# An antibody interface on a cyclic nucleotide-binding domain-containing protein

The surface covered by the antibody Fv examined here comprised several strands and adjoining loops of a cyclic nucleotide-binding domain-containing protein from Enterobacteriaceae. It presented a mixture of hydrophobic, acidic and basic side chains.

Target sequence: MFTRKLTITTEWIKLSDVPDRVFIAFRGVIEICESSSVPDDKTPLLRLENEMAIITVDALSWVRVPAESRGNITVYIL

Starting Fv: VH: QVQLVQSGAEVKKPGASVKVSCKASGYTFTNHGINWVRQAPGQGLEWMGEIGPLVDFTFYDEKFQGRVTMTRDTSISTAYMELSRLRSDDTAVYYCARFNFFGPNWRSYWGQGTTVTVSS VL: DIQMTQSPSFLSASVGDRVTITCRASQSDDYGFAWYQQKPEKAPKRLIYKVSNLLSGVPSRFSGSGSGTEFTLTISSLQPEDFATYYCQQKFWDLQTFGQGTKLEIK

Modelled complex:
């Protein structure tokens, strides 16, 4: 598997199609949650802010840039 | 304490290349990117690009794309900026810097600057 | 493509004055906005991060504000040591830019 990069916007997106956990790296602010369907305003989420962080995601993981953000960020899938 | 120490002044002719080094200490080198910023005499700050923090990914300002190469050697905590096909308007002080936009380390740290003079 | 317009380019003021420096950005990311002070023959020094947060050791007479496309740096009571050039900085995605600078001279 090659390192991939992906632009994350304020829209919820899945970063993994596989049930196994994969690593992603990011710089900036993201919101992440686990859900079987597209998250809504009642879905619990975690907000992460880091100059550099590596986290794991799986097929239930959704990520976005906070809805109030005016910019996008790049996420690297390892 | 964080410190960035740059290589000494350079005098170059048009068409040559210059490679400036920046040795970092006082922090985990791979947790932060190294930015390069130049300042021509009497002029403002000009961002050239950044290397890292994750692997050796580089991002260059469009103005320098194709002429600048940023590298690093993480085993000696040193970053490099090489600018090729020098012209007289590349005469400037070149800074390496660590400045974050996300927490918790917000303070900027700058090298002492490296003067590069391009003249015939 | 990031564009920044900083104004004024030059400002002359007296000790005790309130001064304001403005940056307008073509694109905006509130997380990626900072202000710097640079004295002659010295490297720049960051004063403010995330639009309005002062670095430790920066005098409380400095403040930052703004959102969207317009951001300001204010010095509420100008002191002799505030003679310097001031720059705004924006990061959008992986690209960064500095404003052209404001040279502040004390009368």
């Amino acid at each position: 598997m090659f390192t991939r990069k992906l632009t994350i916007t304020t829209e919820w997106i899945k970063l993994s199609d596989v049930p196994d956990r994969v690593f992603i790296a990011f710089r900036g602010v993201i919101e992440i949650c686990e859900s079987s369907s597209v998250p809504d305003d009642k879905t619990p989420l975690l907000r992460l802010e880091n100059e550099m962080a590596i986290i794991t995601v799986d097929a239930l993981s959704w990520v976005r840039v906070p809805a109030e953000s005016r910019g996008n960020i790049t996420v690297y899938i390892l | 304490q964080v410190q960035l120490v740059q290589s000494g002044a350079e005098v170059k002719k048009p068409g040559a290349s210059v490679k400036v080094s920046c040795k970092a200490s006082g922090y985990t080198f791979t947790n932060h990117g190294i930015n390069w910023v130049r300042q021509a005499p009497g002029q403002g700050l000009e961002w050239m690009g950044e290397i890292g923090p994750l692997v050796d990914f580089t991002f260059y300002d469009e103005k320098f794309q194709g002429r600048v190469t940023m590298t690093r050697d993480t085993s000696i905590s040193t970053a490099y900026m090489e600018l090729s096909r020098l012209r007289s308007d590349d005469t400037a002080v070149y800074y390496c810097a660590r400045f974050n936009f996300f927490g918790p380390n917000w303070r900027s740290y700058w090298g002492q600057g490296t003067t590069v003079t391009v003249s015939s | 493509d990031i564009q920044m317009t900083q104004s004024p380019s030059f400002l002359s003021a007296s000790v005790g004055d309130r001064v304001t420096i403005t940056c307008r950005a073509s694109q905006s990311d509130d997380y990626g906005f900072a202000w710097y002070q640079q004295k002659p023959e010295k490297a720049p020094k960051r004063l403010i991060y995330k639009v309005s947060n002062l670095l430790s050791g920066v005098p409380s007479r400095f403040s930052g504000s703004g959102s969207g496309t317009e951001f300001t740096l204010t010095i509420s009571s100008l002191q002799p040591e505030d003679f310097a050039t001031y720059y705004c900085q924006q990061k959008f995605w992986d690209l960064q830019t500095f404003g052209q600078g404001t040279k502040l001279e004390i009368k």

All structures and outcomes below were computed, and remain predictions untested by experiment. Numbering is sequential along each chain; antibody residues are marked VH or VL, and unmarked residues belong to the target. Each candidate was made from the running best and compared with it.

## CDR-H2 and CDR-L3

The first candidate was VH L54E + VH F101D + VL D94H. VH Leu54 had rested against Ala25 and Tyr76, the backbone of VH Phe101 had hydrogen-bonded to Glu51, and VL Asp94 had grazed Thr74. Upon mutation, the complex was predicted to form less readily. No reliable pose emerged, although placing a carboxylate against a hydrophobic patch was one plausible cost.

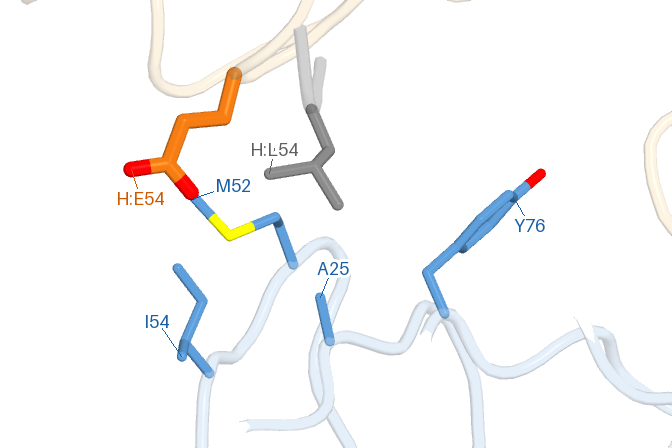
VH L54E laid onto the earlier pose near Ala25, Met52, Ile54 and Tyr76, with the old side chain gray, the new one orange and target residues blue. The close-ups each come from a single predicted structure, whose polar contacts are dashed; the text counts only contacts that most of the models share.

VL W93N + VL D94N replaced a tryptophan lying against Thr7 and Asn72, together with the aspartate near Thr74. Predicted binding strength was lower than for the running best. The Fv could not be placed with confidence, so contacts offered no explanation.

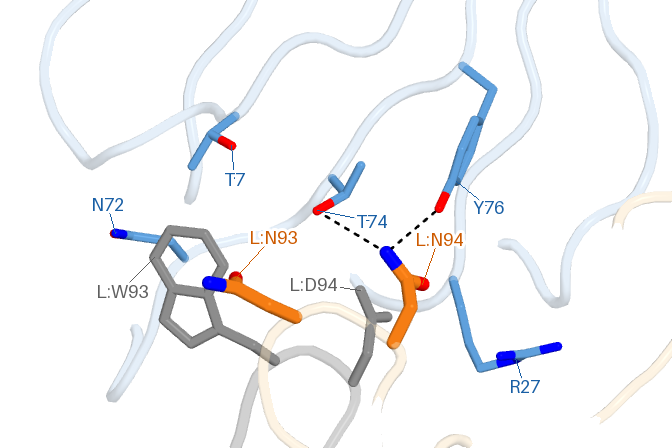
VL W93N + VL D94N, shown with Thr7, Arg27, Asn72 and Thr74.

VH F57V + VL W93N paired the same tryptophan replacement with the shortening of VH Phe57, which had leaned on Tyr76. Computed affinity was far higher, and this candidate became the running best. VL Asn93 hydrogen-bonded to the Asn72 backbone, while VH Val57 only brushed Tyr76; VH Leu54 gained contact with Phe26, and VL Phe92 with Arg70. Smaller side chains may have let both loops settle, though neither mutation was isolated.

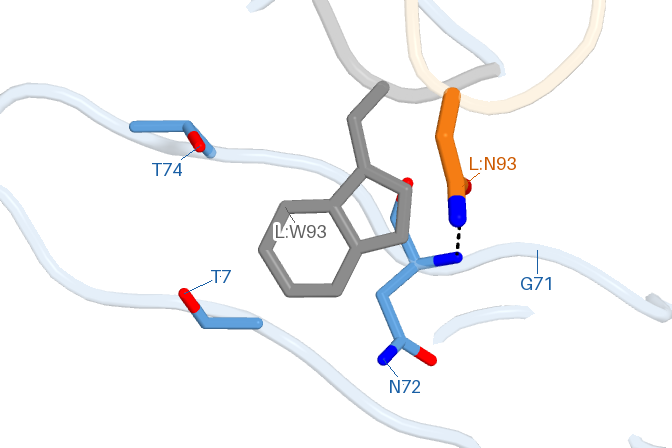
VL W93N beside Thr7, Gly71, Asn72 and Thr74.

## CDR-L1 and the heavy-chain loops near Met52

VL Y31F removed the hydroxyl from a tyrosine that lay against Val29. In the modelled complex, the variant bound about as favorably as the running best, and it was not retained. The ring still met Val29, suggesting that the hydroxyl contributed little in this background.

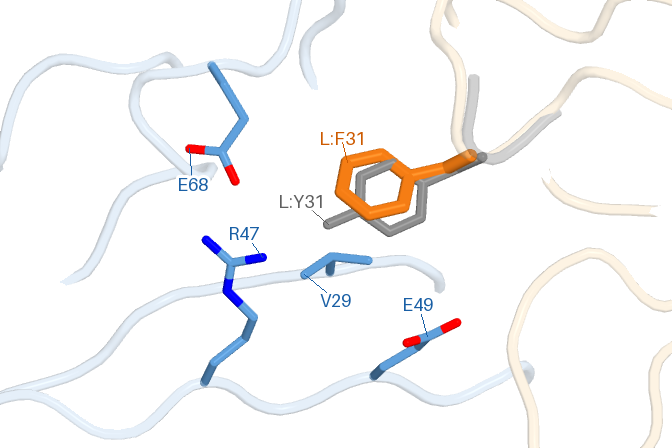
VL Y31F with Val29, Arg47, Glu49 and Glu68.

In VH N31Y + VH N100Y + VL S28Y, three small polar residues became tyrosines. VH Asn31 had skimmed Glu51 and Met52, VH Asn100 had pressed against Glu51, and VL Ser28 had just reached Arg70. The predicted effect on binding was unfavorable. VL Tyr28 hydrogen-bonded to Arg70 and VH Tyr100 stayed against Glu51, but VH Pro53 lost Arg27 and VH Leu54 lost Ala25. The added bulk may have shifted CDR-H2.

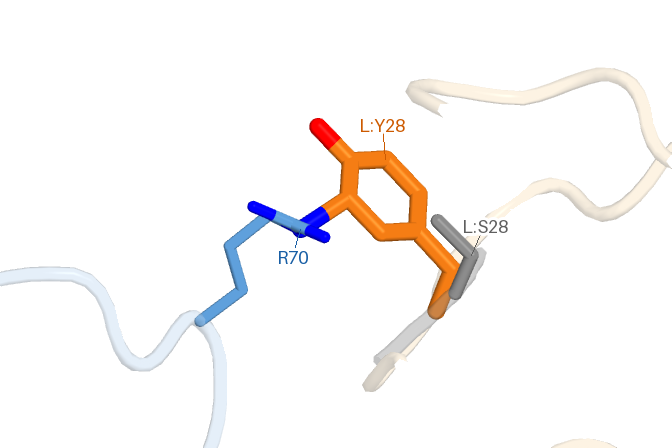
VL S28Y next to Arg70.

VH G52L added a side chain where glycine had made only marginal contact with Arg27. With this single mutation the complex was predicted to form more readily, and it was carried forward. VH Leu52 packed against Arg27, Met52 and Tyr76, probably filling vacant space with nonpolar surface. VH Leu54 exchanged Ala25 for Ile54, VH Val55 reached Tyr76, and VL Tyr31 hydrogen-bonded to Glu49, although VH Pro53 lost its packing against Arg27 and Met52.

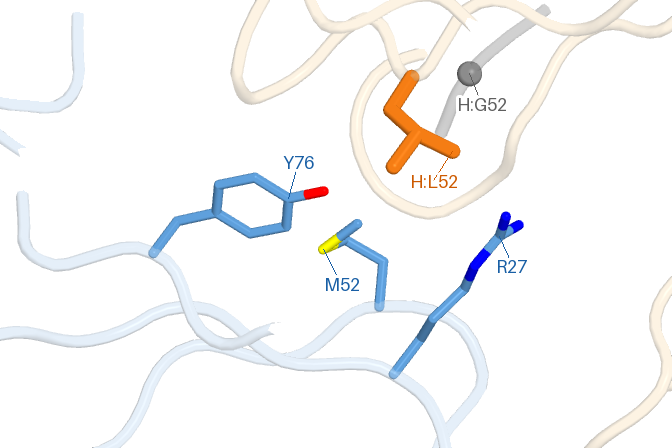
VH G52L among Arg27, Met52 and Tyr76.

## The charged surface around Arg27 and Glu51

VH N31I + VH F102L + VL N93Y altered three loops. VH Asn31 had been peripheral, whereas VH Phe102 had covered Gly28, Val29, Glu49, Asn50 and Glu51, and VL Asn93 had bonded to the Asn72 backbone. Expected affinity was lower than for the running best. VH Ile31 remained peripheral, VH Leu102 missed Val29, and VL Tyr93 bonded to the Arg70 backbone instead. VL Tyr31 also lost Val29 and Glu49, so poorer coverage of that patch was a possible cause.

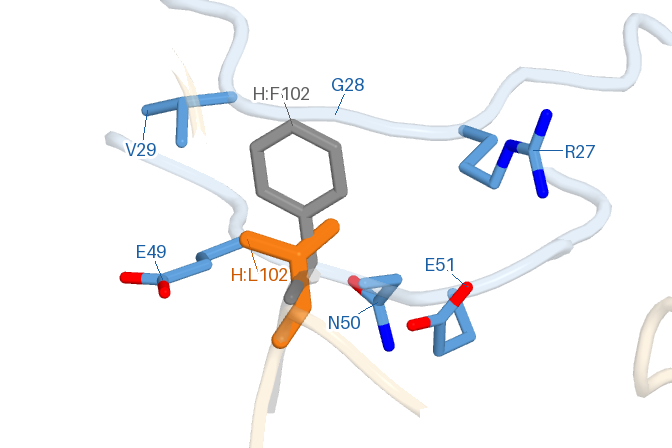
VH F102L with Arg27 to Val29 and Glu49 to Glu51.

VH E50R reversed the charge of a glutamate that had formed a salt bridge with Arg27 while lying close to Glu51. The variant was modelled to bind far less favorably, and no dependable pose was found. Exchanging attraction to Arg27 for repulsion probably outweighed any relief near Glu51.

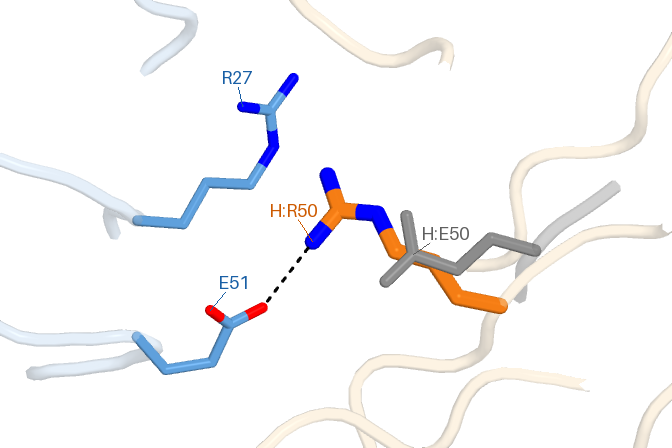
VH E50R with Arg27 and Glu51.

VH N100T + VH F101R changed two residues that had engaged Glu51, the first by packing and the second through its backbone. The computed effect on binding was unfavorable. VH Arg101 kept the backbone bond but gained no salt bridge, VH Thr100 scarcely reached Glu51, and VH Gly103 lost its backbone bond to Glu49. The added positive charge apparently did not compensate for a looser fit.

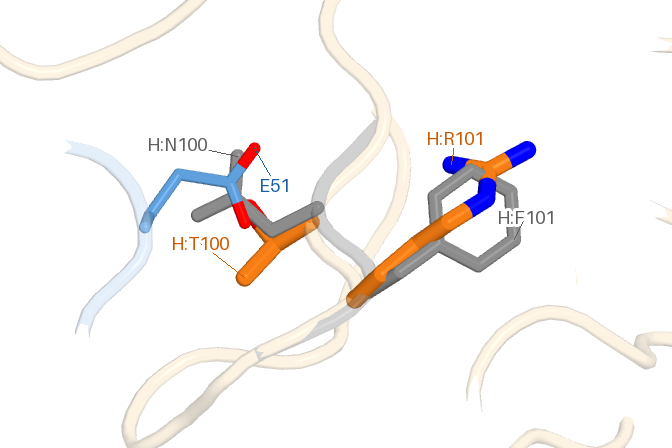
VH N100T + VH F101R beside Glu51.

VH N100H + VL S28D + VL F92Q replaced the asparagine against Glu51 and two neighbors of Arg70, of which VL Phe92 had made the firmer contact. The complex was predicted to form about as readily, leaving the running best unchanged. VH His100 preserved the packing, VL Asp28 only grazed Arg70, and VL Gln92 had no stable partner. The aromatic contact with Arg70 thus seemed dispensable, unless the other mutations offset its loss.

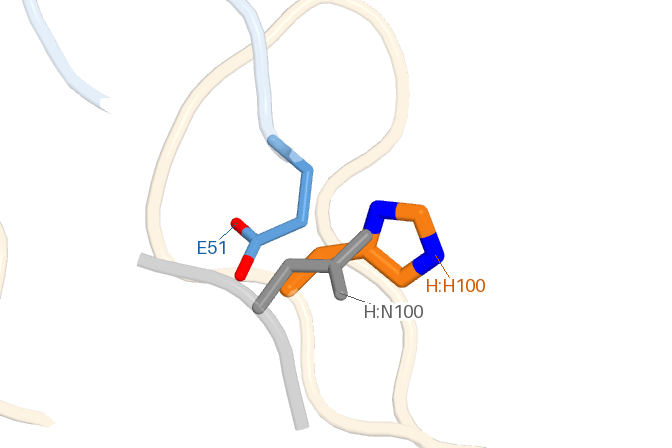
VH N100H beside Glu51.

VH V57Y + VH N100Q + VL D94G again varied the asparagine against Glu51. In the running best, VH Val57 lay against Phe2 and Tyr76, and VL Asp94 formed a salt bridge with Arg27. Predicted binding strength was far lower, and the Fv had no trustworthy placement. Loss of the salt bridge and crowding near Tyr76 were both plausible causes, but could not be separated.

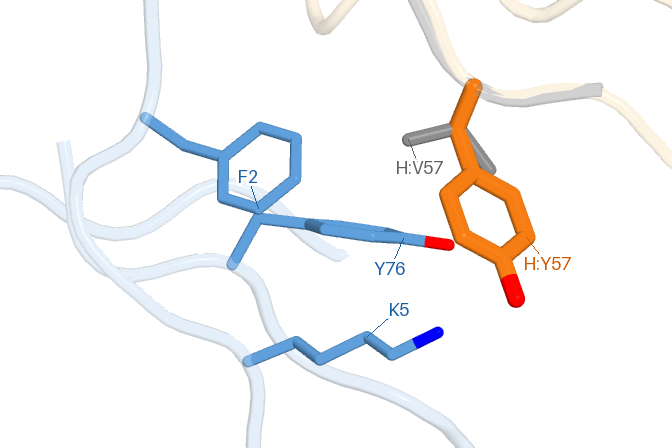
VH V57Y laid onto the earlier pose, with Phe2, Lys5 and Tyr76.

VH E50D + VH N100S + VH F102L trimmed the heavy-chain partner of Arg27, the asparagine against Glu51 and the ring that reached Val29. Computed affinity fell far below that of the running best. VH Asp50 kept the salt bridge and VH Ser100 hydrogen-bonded to Glu51, but VH Leu102 lacked both the Val29 contact and the backbone bond to Glu51. VL Tyr31 again parted from Val29 and Glu49, suggesting that charge pairing could not make up for lost packing.

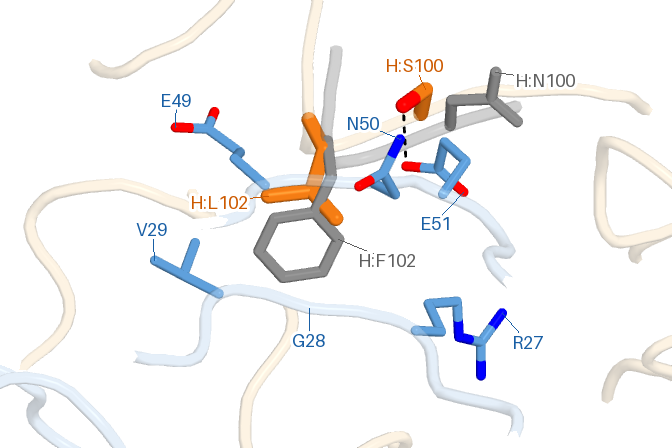
VH N100S + VH F102L with Arg27 to Val29 and Glu49 to Glu51.

VH V57M + VH W106K + VL D94W replaced the valine against Phe2 and Tyr76, a tryptophan that had brushed Glu49, and the light-chain partner of Arg27. In the model, this variant bound far less favorably. VH Lys106 formed a salt bridge with Glu49, VH Met57 retained only Tyr76, and VL Trp94 lay across Arg27, Thr74 and Tyr76. Arg27 lost both a salt bridge and its contact with VH Leu52, which may have outweighed the gains.

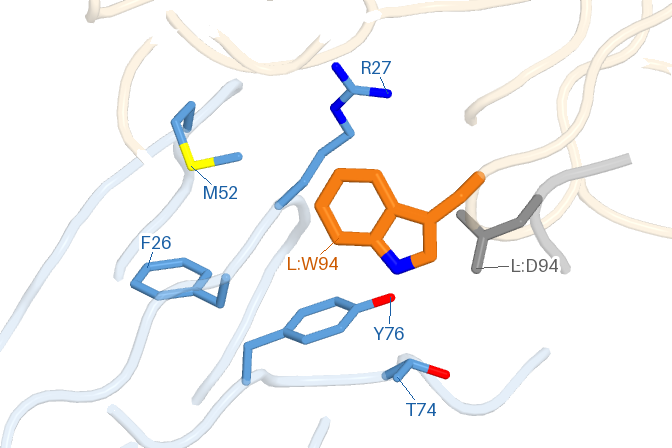
VL D94W with Phe26, Arg27, Met52, Thr74 and Tyr76.

## CDR-H3 over Gly28 and Val29

VH L52V + VH F102L + VL F92D reduced the leucine among Arg27, Met52 and Tyr76, and removed the rings on Val29 and Arg70. The predicted effect on binding was strongly unfavorable. VH Val52 hardly reached Arg27 and Met52, VH Leu102 lost Val29 and Glu49, and VL Asp92 found no steady contact despite its complementary charge. Thinner packing at several sites was the likely reason.

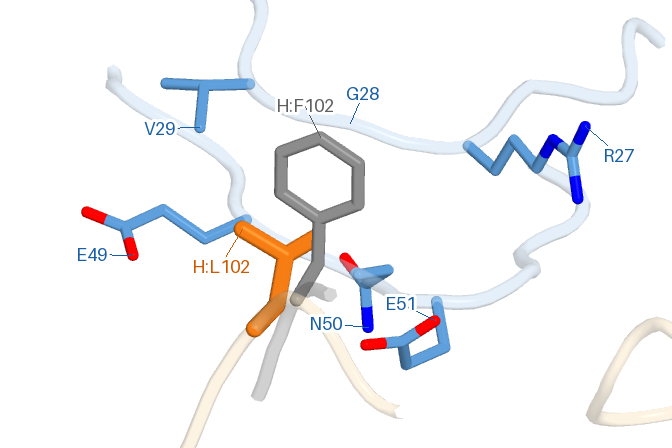
VH F102L with Gly28, Val29, Glu49, Asn50 and Glu51.

VH N31S + VH F102D exchanged the asparagine bordering Glu51 and Met52 and the phenylalanine spanning Val29 and the two glutamates. Upon these mutations, the complex was expected to form less readily. VH Ser31 met Ala53 and VL Lys50 paired with Glu49, but VH Asp102 packed only against Gly28, with its charge near Glu49 and Glu51. Both backbone bonds to Glu51 disappeared, consistent with repulsion displacing the loop.

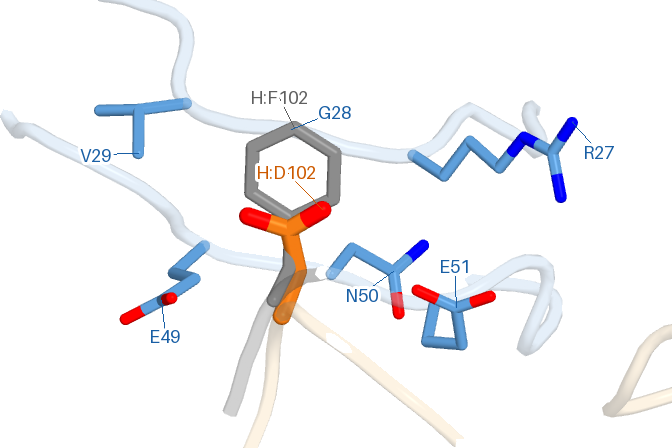
VH F102D with Gly28, Val29, Glu49 and Glu51.

VH N31L + VH N100D + VH F102M changed the same asparagine near Met52 and phenylalanine over Val29, along with the asparagine against Glu51. Predicted affinity was higher, and the candidate became the running best. VH Leu31 packed against Met52, VH Met102 preserved the phenylalanine's contacts, and VL Tyr31 gained a hydrogen bond to Arg47. VH Asp100 brought a like charge close to Glu51, however, and VH Gly103 lost its bond to Glu49. Better nonpolar packing may have covered these costs, but no single mutation could be credited.

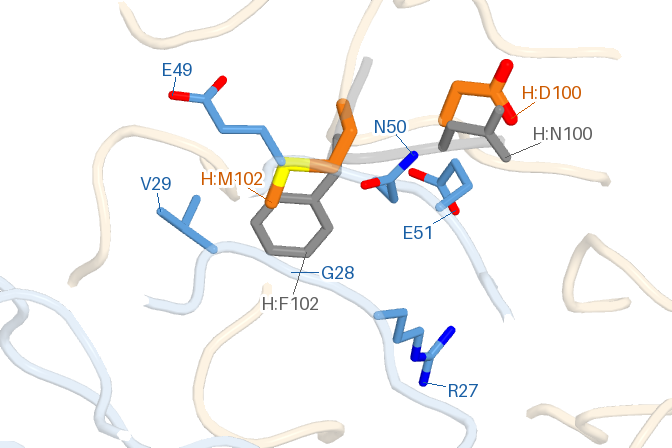
VH N100D + VH F102M with Arg27 to Val29 and Glu49 to Glu51.

## The interface as a whole

The best design overall carried VH N31L + VH G52L + VH F57V + VH N100D + VH F102M + VL W93N. It was predicted to bind far better than the starting Fv, with a confidently modelled interface.

Its sequence: VH: QVQLVQSGAEVKKPGASVKVSCKASGYTFTLHGINWVRQAPGQGLEWMGEILPLVDVTFYDEKFQGRVTMTRDTSISTAYMELSRLRSDDTAVYYCARFDFMGPNWRSYWGQGTTVTVSS VL: DIQMTQSPSFLSASVGDRVTITCRASQSDDYGFAWYQQKPEKAPKRLIYKVSNLLSGVPSRFSGSGSGTEFTLTISSLQPEDFATYYCQQKFNDLQTFGQGTKLEIK

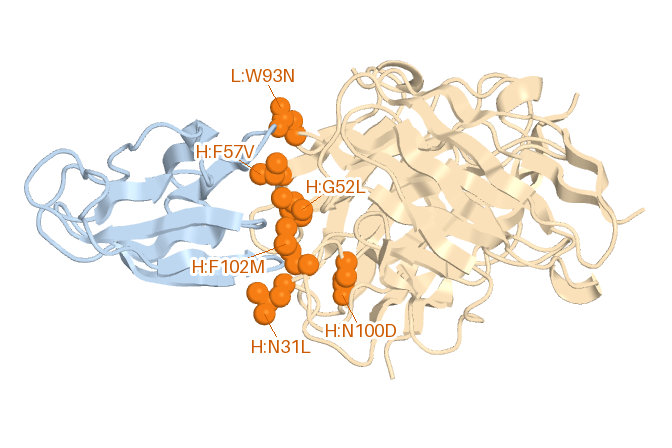
The whole final complex, with the target pale blue, the binder pale orange and side chains that differ from the start as orange spheres.

The predictions favored acidic partners for Arg27 at VH 50 and VL 94, beside an aliphatic surface over Met52, Ile54, Phe2 and Tyr76. Leucine at VH 52 was the best-supported part of that surface, joined by leucines at VH 31 and VH 54 and valines at VH 55 and VH 57. At VH 102, they favored phenylalanine or methionine, nonpolar side chains long enough to reach Val29 while the CDR-H3 backbone bonded to Glu51. An aromatic ring at VL 31 and asparagine at VL 93 completed the preferred arrangement.

The clearest feature to avoid was arginine at VH 50. Candidates with leucine or aspartate at VH 102, glutamate at VH 54, bulkier replacements for valine at VH 57, or no acid at VL 94 were also predicted to bind less well, although these mutations were only examined in combination.